User: The target is a DUF2508 domain-containing protein.

Target sequence: MLIWRKKRSLRDGKKRELAKLEAELVYVDVQKAKQEWERAMRQFEDALGEDEIDYAIYVLEAAERKYQIHLKRAKRLNGMDVATTDRELSV

Starting minibinder: MKEFLRSLIKKGLSLEEIVKTIVEKASNREEAMAMIMVLKEILREQGVDGPEIQREIYRILKKYLQ

Computed backbone of the complex, before any changes:
């Protein structure tokens, strides 16, 4: 009985392993975008003078949009164990 | 959080008062910035959007994060 489940589990295991890999790749993209966003936040906090603040705001807006794009990808991967919202973005 | 921010707008708080409230309520800078992202989405839903509003939000934020 269990041996038959193992053979079918090998097929399902391969499909599940591919889905796990895809989720891990999306998580890497999310974490990278989050790190870029955090770096942009620090650059914004350290900015002095109007020109540096203006530049930092543009960089920060771009990083936020990139982060939102990857969060959307993560949400689209739906439900497999990854309804994770380490930060509460309700959009 | 989204309903909380909507209530602040509905009360007629200025943009500066709303951003100040976000900074006071947030536990850290990452949370404050996440709340700012939600605020921008709410304002966009209400037809308040544009580069000047975005920039003003961050200039106000700069005052309260330092």
């Amino acid at each position: 009985m269990l041996i038959w489940r193992k053979k079918r589990s090998l097929r399902d295991g391969k499909k599940r392993e591919l889905a796990k890999l895809e989720a891990e790749l999306v998580y890497v993209d999310v974490q990278k975008a989050k790190q870029e966003w955090e770096r942009a936040m620090r650059q914004f906090e350290d900015a002095l003078g109007e020109d540096e603040i203006d530049y930092a705001i543009y960089v920060l807006e771009a990083a936020e949009r990139k982060y939102q794009i990857h969060l959307k990808r993560a949400k689209r991967l739906n439900g497999m164990d990854v309804a994770t919202t380490d930060r509460e973005l309700s959009v | 959080m989204k309903e909380f921010l909507r209530s602040l707008i509905k009360k007629g708080l200025s943009l500066e008062e709303i951003v100040k409230t976000i900074v006071e309520k947030a536990s850290n800078r990452e949370e404050a910035m996440a709340m700012i992202m939600v605020l921008k989405e709410i304002l966009r839903e209400q037809g308040v959007d544009g580069p000047e509003i975005q920039r003003e939000i961050y200039r106000i934020l700069k005052k309260y994060l330092q």

None of these binders has been made or tested; all structures and binding effects are predictions.

What does K2R do in the binder's first helix?

Model: K2 has no assignable contacts, since the starting design lacks a reliable pose. The modelled interaction stays about the same. Arginine keeps the positive charge and leaves the pose unresolved, so the starting design is retained.

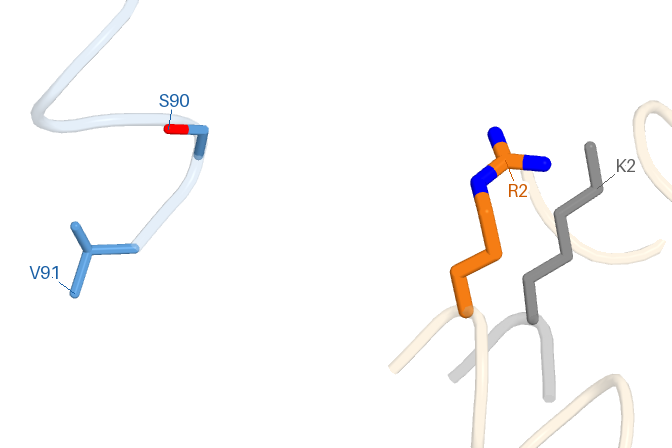
K2R with target S90 and V91, showing the old side chain in gray, the new in orange and target residues in blue. In every panel, a dashed line is a polar contact in that particular model; only those that persist from model to model count as bonds in the text.

User: What about A34F in helix 3 with Y58L in helix 4?

Model: Neither original residue has a dependable partner. This design outperforms the start in silico and becomes the best design so far. Binder F34 packs against target Y67 and L71, and L58 against target F44, I57 and L60. Covering two hydrophobic patches probably helps, though neither change can take the credit alone.

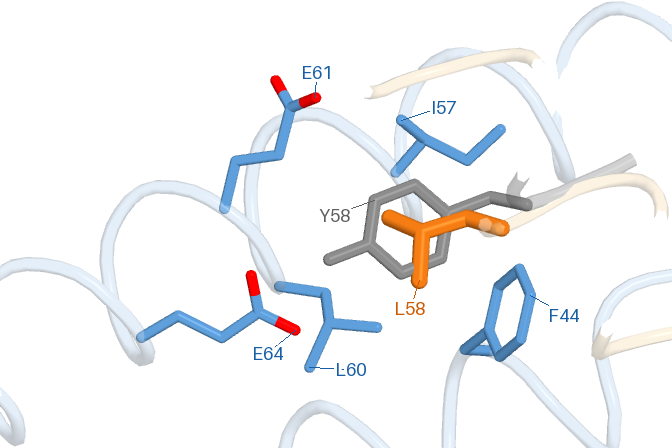
Y58L with target F44, I57 and L60.

User: Building on that, what about R44D in helix 3?

Model: Binder R44 sits near another positive charge, target R65. The modelled interaction gets weaker. D44 finds no lasting partner, and although binder R59 gains a salt bridge to target D54, binder E41 and R55 lose theirs to target K72 and D54. Those losses may outweigh any relief from repulsion.

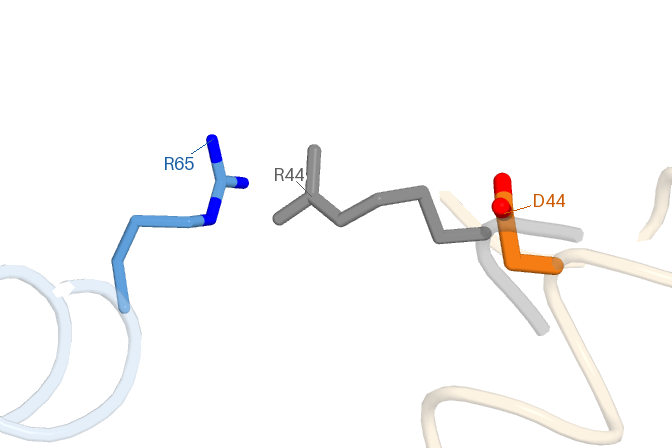
R44D with target R65.

User: And F34D with R44Q?

Model: Binder F34 rests on target Y67 and L71, with R44 beside target R65. The design underperforms badly in silico and has no reliable pose. Placing a charge on a hydrophobic patch is a likely cost, but R44Q may contribute.

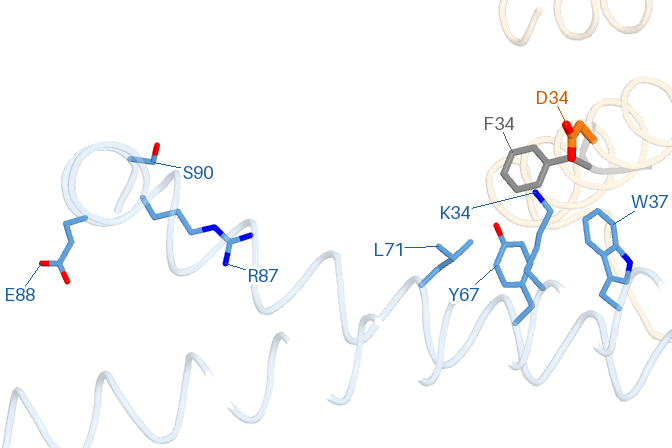
F34D with target W37, Y67 and L71.

User: How does E31F in helix 3 fare?

Model: Binder E31 makes no consistent contact with the target. The modelled interaction gets weaker. F31 makes none either, while binder R59 now packs against target I57. The contacts don't explain the decline.

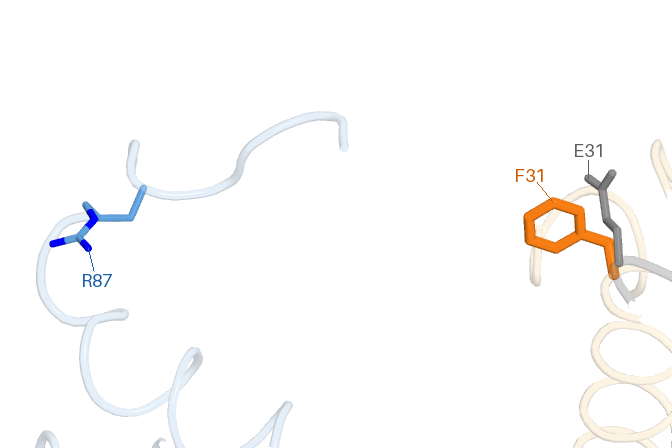
E31F with target R87.

User: What happens with L58F and R59M in helix 4?

Model: Binder L58 meets target F44, I57 and L60, while R59 grazes target E50 and I57. Performance in silico is about level, so neither change is kept. F58 covers the same patch and M59 reaches target F44. Binder K40 and Q54 engage target E61, but binder K62 loses its hydrogen bond to the backbone of target A47. Gains and losses may cancel.

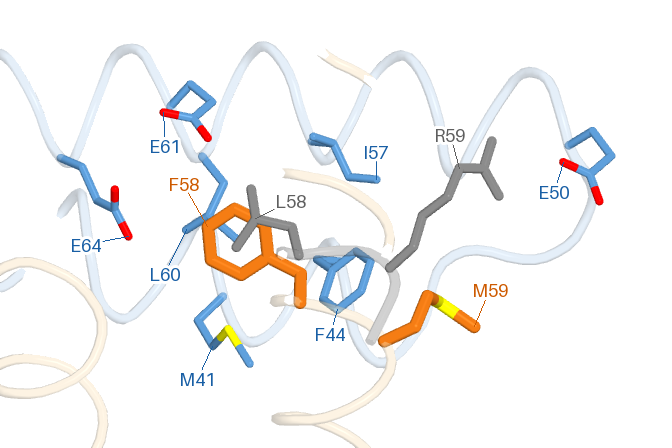
L58F and R59M with target F44, E50, I57 and L60.

User: What about F34Y alone?

Model: The phenylalanine lies against target Y67 and L71. Tyrosine underperforms it in silico. The new ring contacts target W37 and Y67 and leaves L71, suggesting that the added polar hydroxyl fits this hydrophobic patch less well.

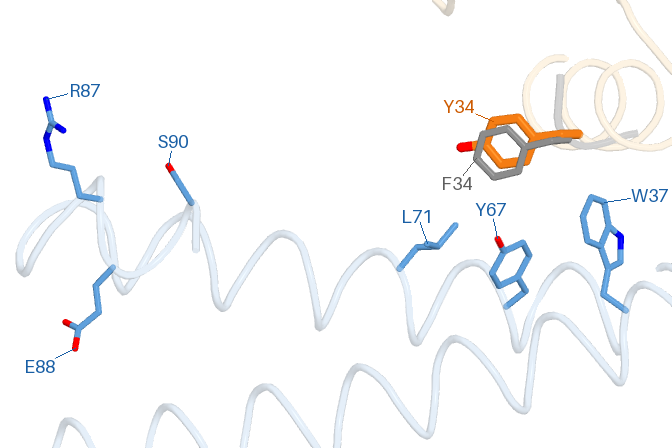
F34Y with target W37, Y67 and L71.

User: And M33V in helix 3 with R55H in helix 4?

Model: Binder M33 packs against target W37 and M41, while R55 touches target I57 and forms a salt bridge with D54. The modelled interaction gets weaker, and the pose becomes uncertain. Valine has less reach and histidine is mostly uncharged, so either could be responsible.

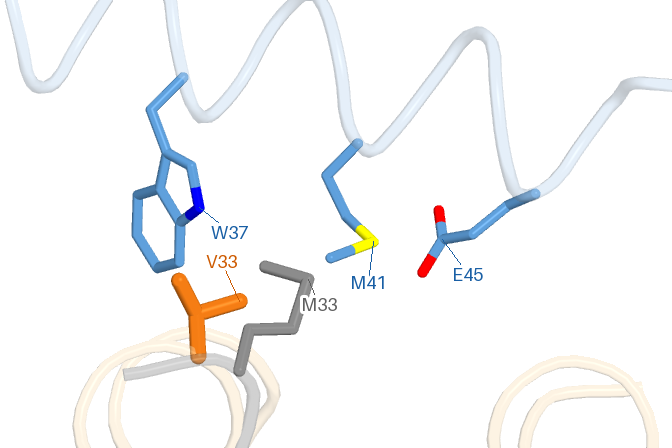
M33V laid onto the earlier design's pose, with target W37 and M41.

User: How about F34L with E41F, both in helix 3?

Model: Binder F34 contacts target Y67 and L71, and E41 pairs with target K72. This design underperforms in silico. L34 only brushes target W37, and F41 trades the salt bridge for packing on target Q68. The new contacts seem a poor exchange for the old.

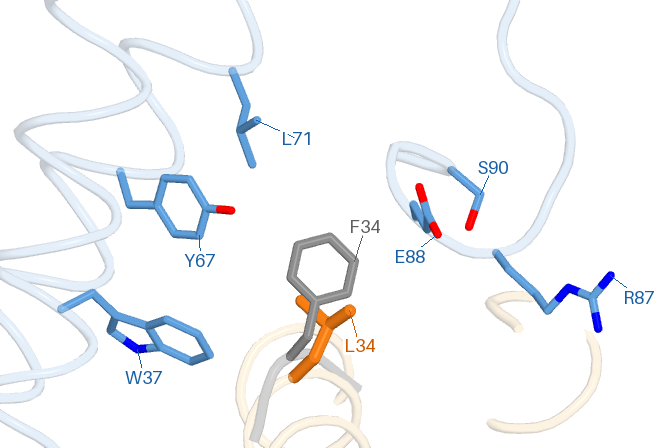
F34L with target W37, Y67 and L71.

User: What do E30Y and F34I do in that helix?

Model: Binder E30 forms a salt bridge with target K34 and lies against W37, near the target's like-charged E38. Binder F34 covers target Y67 and L71. The modelled interaction gets weaker. Y30 packs against target K34 and I34 against target W37. Binder R29, M37 and R55 add packing, but the salt bridges to target K34 and K72 disappear. Extra packing apparently cannot replace those pairs and the ring at 34.

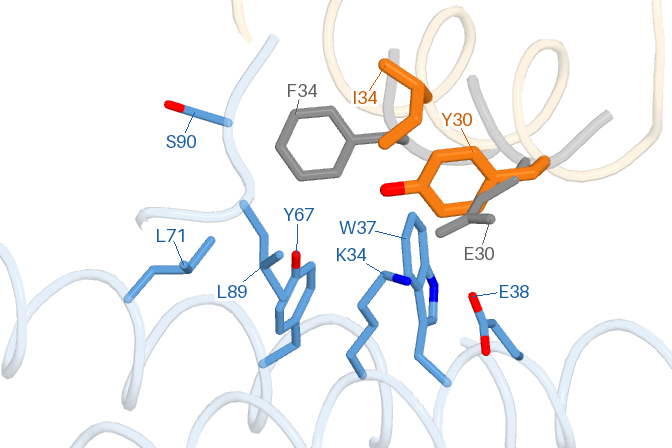
E30Y and F34I with target K34, W37, Y67 and L71.

User: What about L58R with L65V, in the binder's tail?

Model: Binder L58 sits on target F44, I57 and L60, and L65 on target E45. The modelled interaction gets much weaker, with no trustworthy pose. Charge on the hydrophobic patch is a plausible cause, though this pair cannot separate the changes.

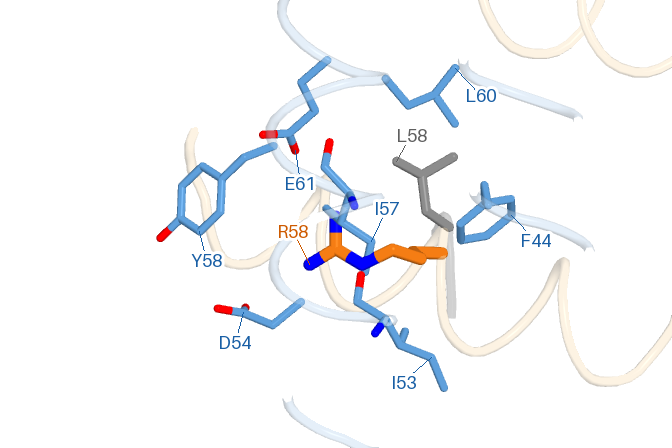
L58R laid onto the earlier design's pose, with target F44, I57 and L60.

User: And L58R by itself?

Model: The leucine covers that same patch. Its replacement underperforms by a wide margin in silico, again without a reliable pose. L58R is therefore damaging enough alone, probably because a long, charged side chain is costly to bury here.

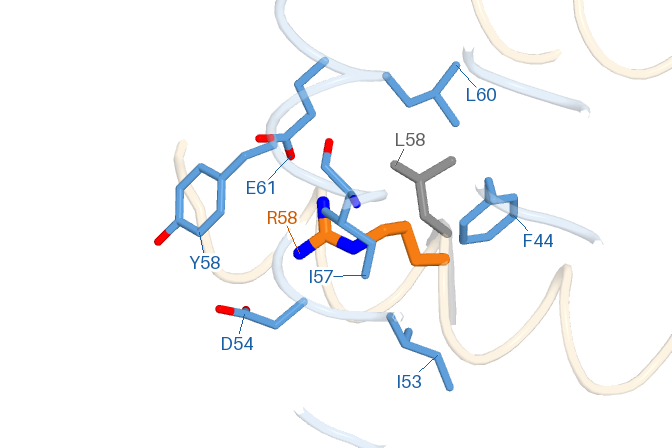
L58R alone, overlaid on the earlier design's pose with target F44, I57 and L60.

User: What about M1Y and L65N, at opposite ends of the binder?

Model: Binder M1 has no regular partner, while L65 leans on target E45. The modelled interaction gets far weaker, and the binder cannot be placed with confidence. Losing the leucine's packing may matter, but the contacts leave the cause unclear.

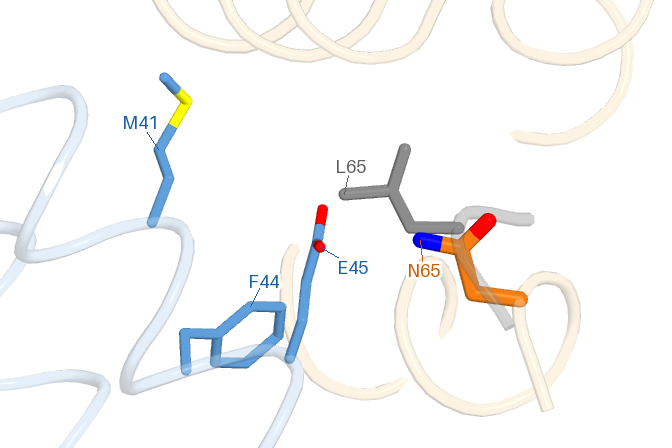
L65N with target M41, F44 and E45.

User: How does F34I fare with K62E in helix 4?

Model: Binder F34 meets target Y67 and L71. Binder K62 hydrogen-bonds to the backbone of target F44, E45 and A47 and packs against F44 and I53. The design underperforms severely in silico, leaving no dependable pose. Glutamate cannot donate lysine's hydrogen bonds to backbone carbonyls, which may compound the loss of the ring.

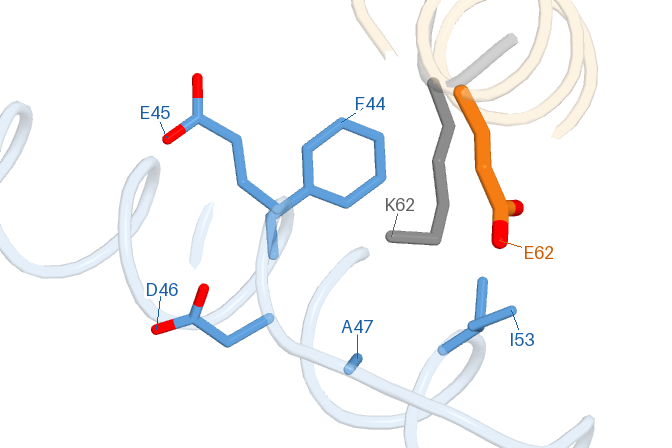
K62E laid onto the earlier design's pose, with target F44, E45, A47 and I53.

User: What does L58G do?

Model: Binder L58 packs against target F44, I57 and L60. The modelled interaction gets much stronger, making this the best design so far. G58 only skims target F44 and I57, but binder K40 and Q54 now pack against target E64 and E61, and binder D49 forms a salt bridge with target R65. Although glycine usually destabilizes helices, removing the side chain may let the surrounding surfaces fit more closely.

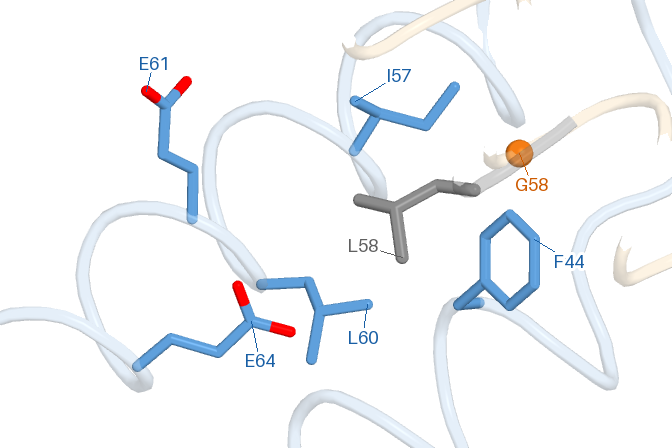
L58G with target F44, I57, L60, E61 and E64.

User: From there, what about F34A with L61E in helix 4?

Model: Binder F34 now contacts target W37, Y67 and L71, and L61 rests on target F44. The design greatly underperforms in silico and loses its defined pose. Both changes remove hydrophobic packing, so both may contribute.

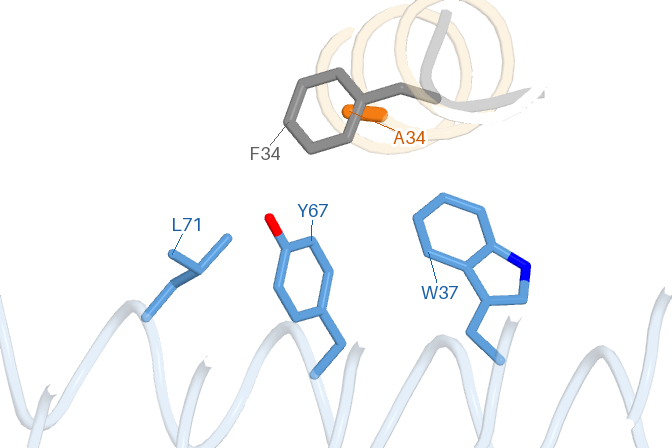
F34A with target W37, Y67 and L71.

User: And R29Q in helix 3 with Q54M in helix 4?

Model: Binder R29 forms a salt bridge with target E45, and Q54 lies against target E61. The modelled interaction gets much weaker. Q29 hydrogen-bonds to target E45, and M54 still touches E61. Binder E30 loses its salt bridge to target K34, and binder F34 leaves target L71, suggesting that helix 3 sits less well.

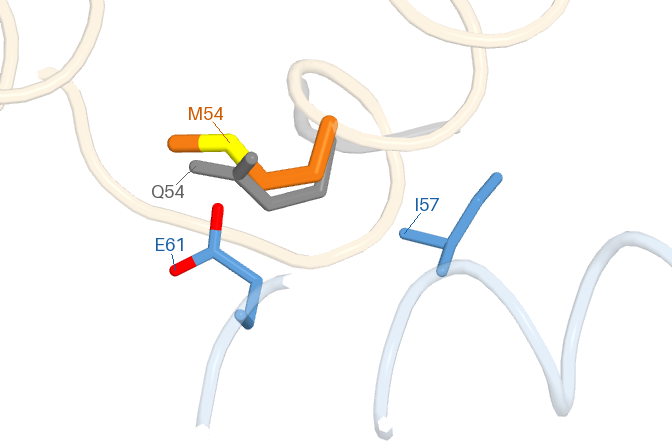
Q54M with target I57 and E61.

User: What about R29K with R59Y?

Model: Binder R29 pairs with target E45, while R59 has no persistent contact. This design outperforms the previous best in silico, and both changes carry forward. K29 only grazes target E45, Y59 packs against target I53, and binder M33 reaches target L60. The added hydrophobic packing may explain the gain, though neither change is isolated.

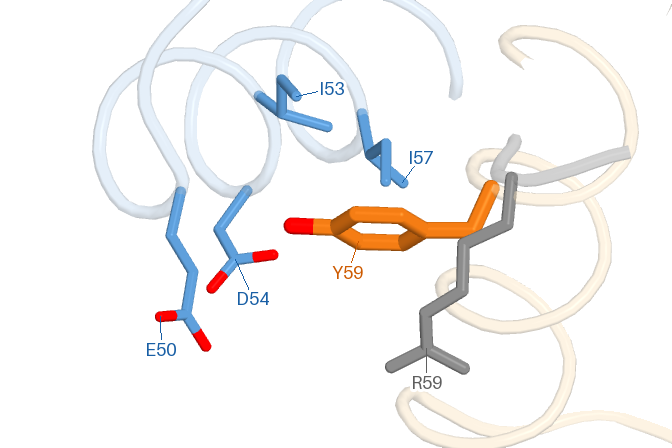
R59Y with target E50, I53, D54 and I57.

User: How about G58Y with Y59R?

Model: Binder G58 lightly touches target F44 and I57, and Y59 rests on target I53. The modelled interaction gets far weaker. Y58 packs against target F44, I57 and L60 and hydrogen-bonds to E64, while R59 finds no steady partner. Binder M37 and E41 lose hydrogen bonds to target Q68, and binder K40 loses its packing on target E64. Bulk at 58 may prop the interface apart, though losing Y59 could also matter.

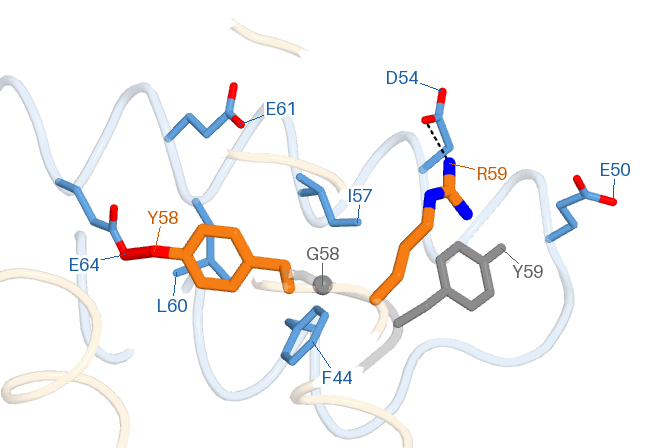
G58Y and Y59R with target F44, I57, L60 and E64.

User: Which design is best overall?

Model: The one carrying R29K, A34F, Y58G and R59Y, which far outperforms the start in silico and has a confidently predicted interface.

Its sequence: MKEFLRSLIKKGLSLEEIVKTIVEKASNKEEAMFMIMVLKEILREQGVDGPEIQREIGYILKKYLQ

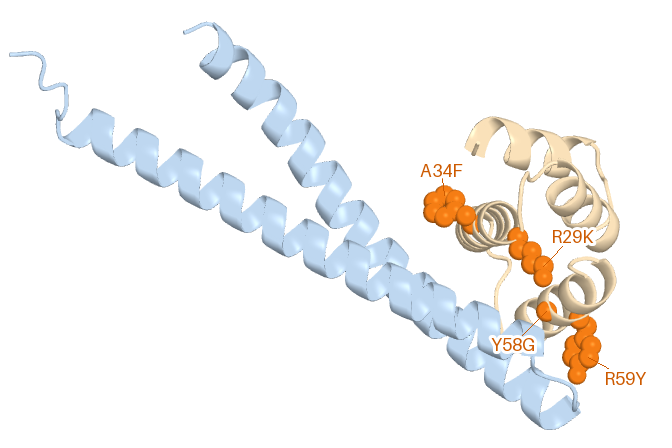
The final complex, with the target pale blue, the binder pale orange and side chains that differ from the start as orange spheres.

User: What does this target want from a binder?

Model: The predictions favor hydrophobic packing from binder helices 3 and 4. In helix 3, phenylalanine at 34 covers target W37, Y67 and L71, flanked by methionines at 33, on target W37, M41 and L60, and at 37, on target E64, Y67 and Q68. In helix 4, L61 meets target F44 and Y59 meets target I53, while glycine at 58 appears to leave room for a close fit.

They also favor complementary polar groups around that packing. Binder K62 donates hydrogen bonds to the target backbone. The binder's acidic E30, E41 and D49 pair with target K34, K72 and R65, respectively. Its basic K40 pairs with target E61 and E64, and its R55 with target E50 and D54.

Single changes argue against arginine at binder position 58, tyrosine at 34, aspartate at 44 and phenylalanine at 31. Combined changes suggest, less firmly, avoiding nonaromatic residues at 34 and acids at 61 or 62. As position 58 shows, a side chain that touches more of the target can still give a weaker modelled interaction.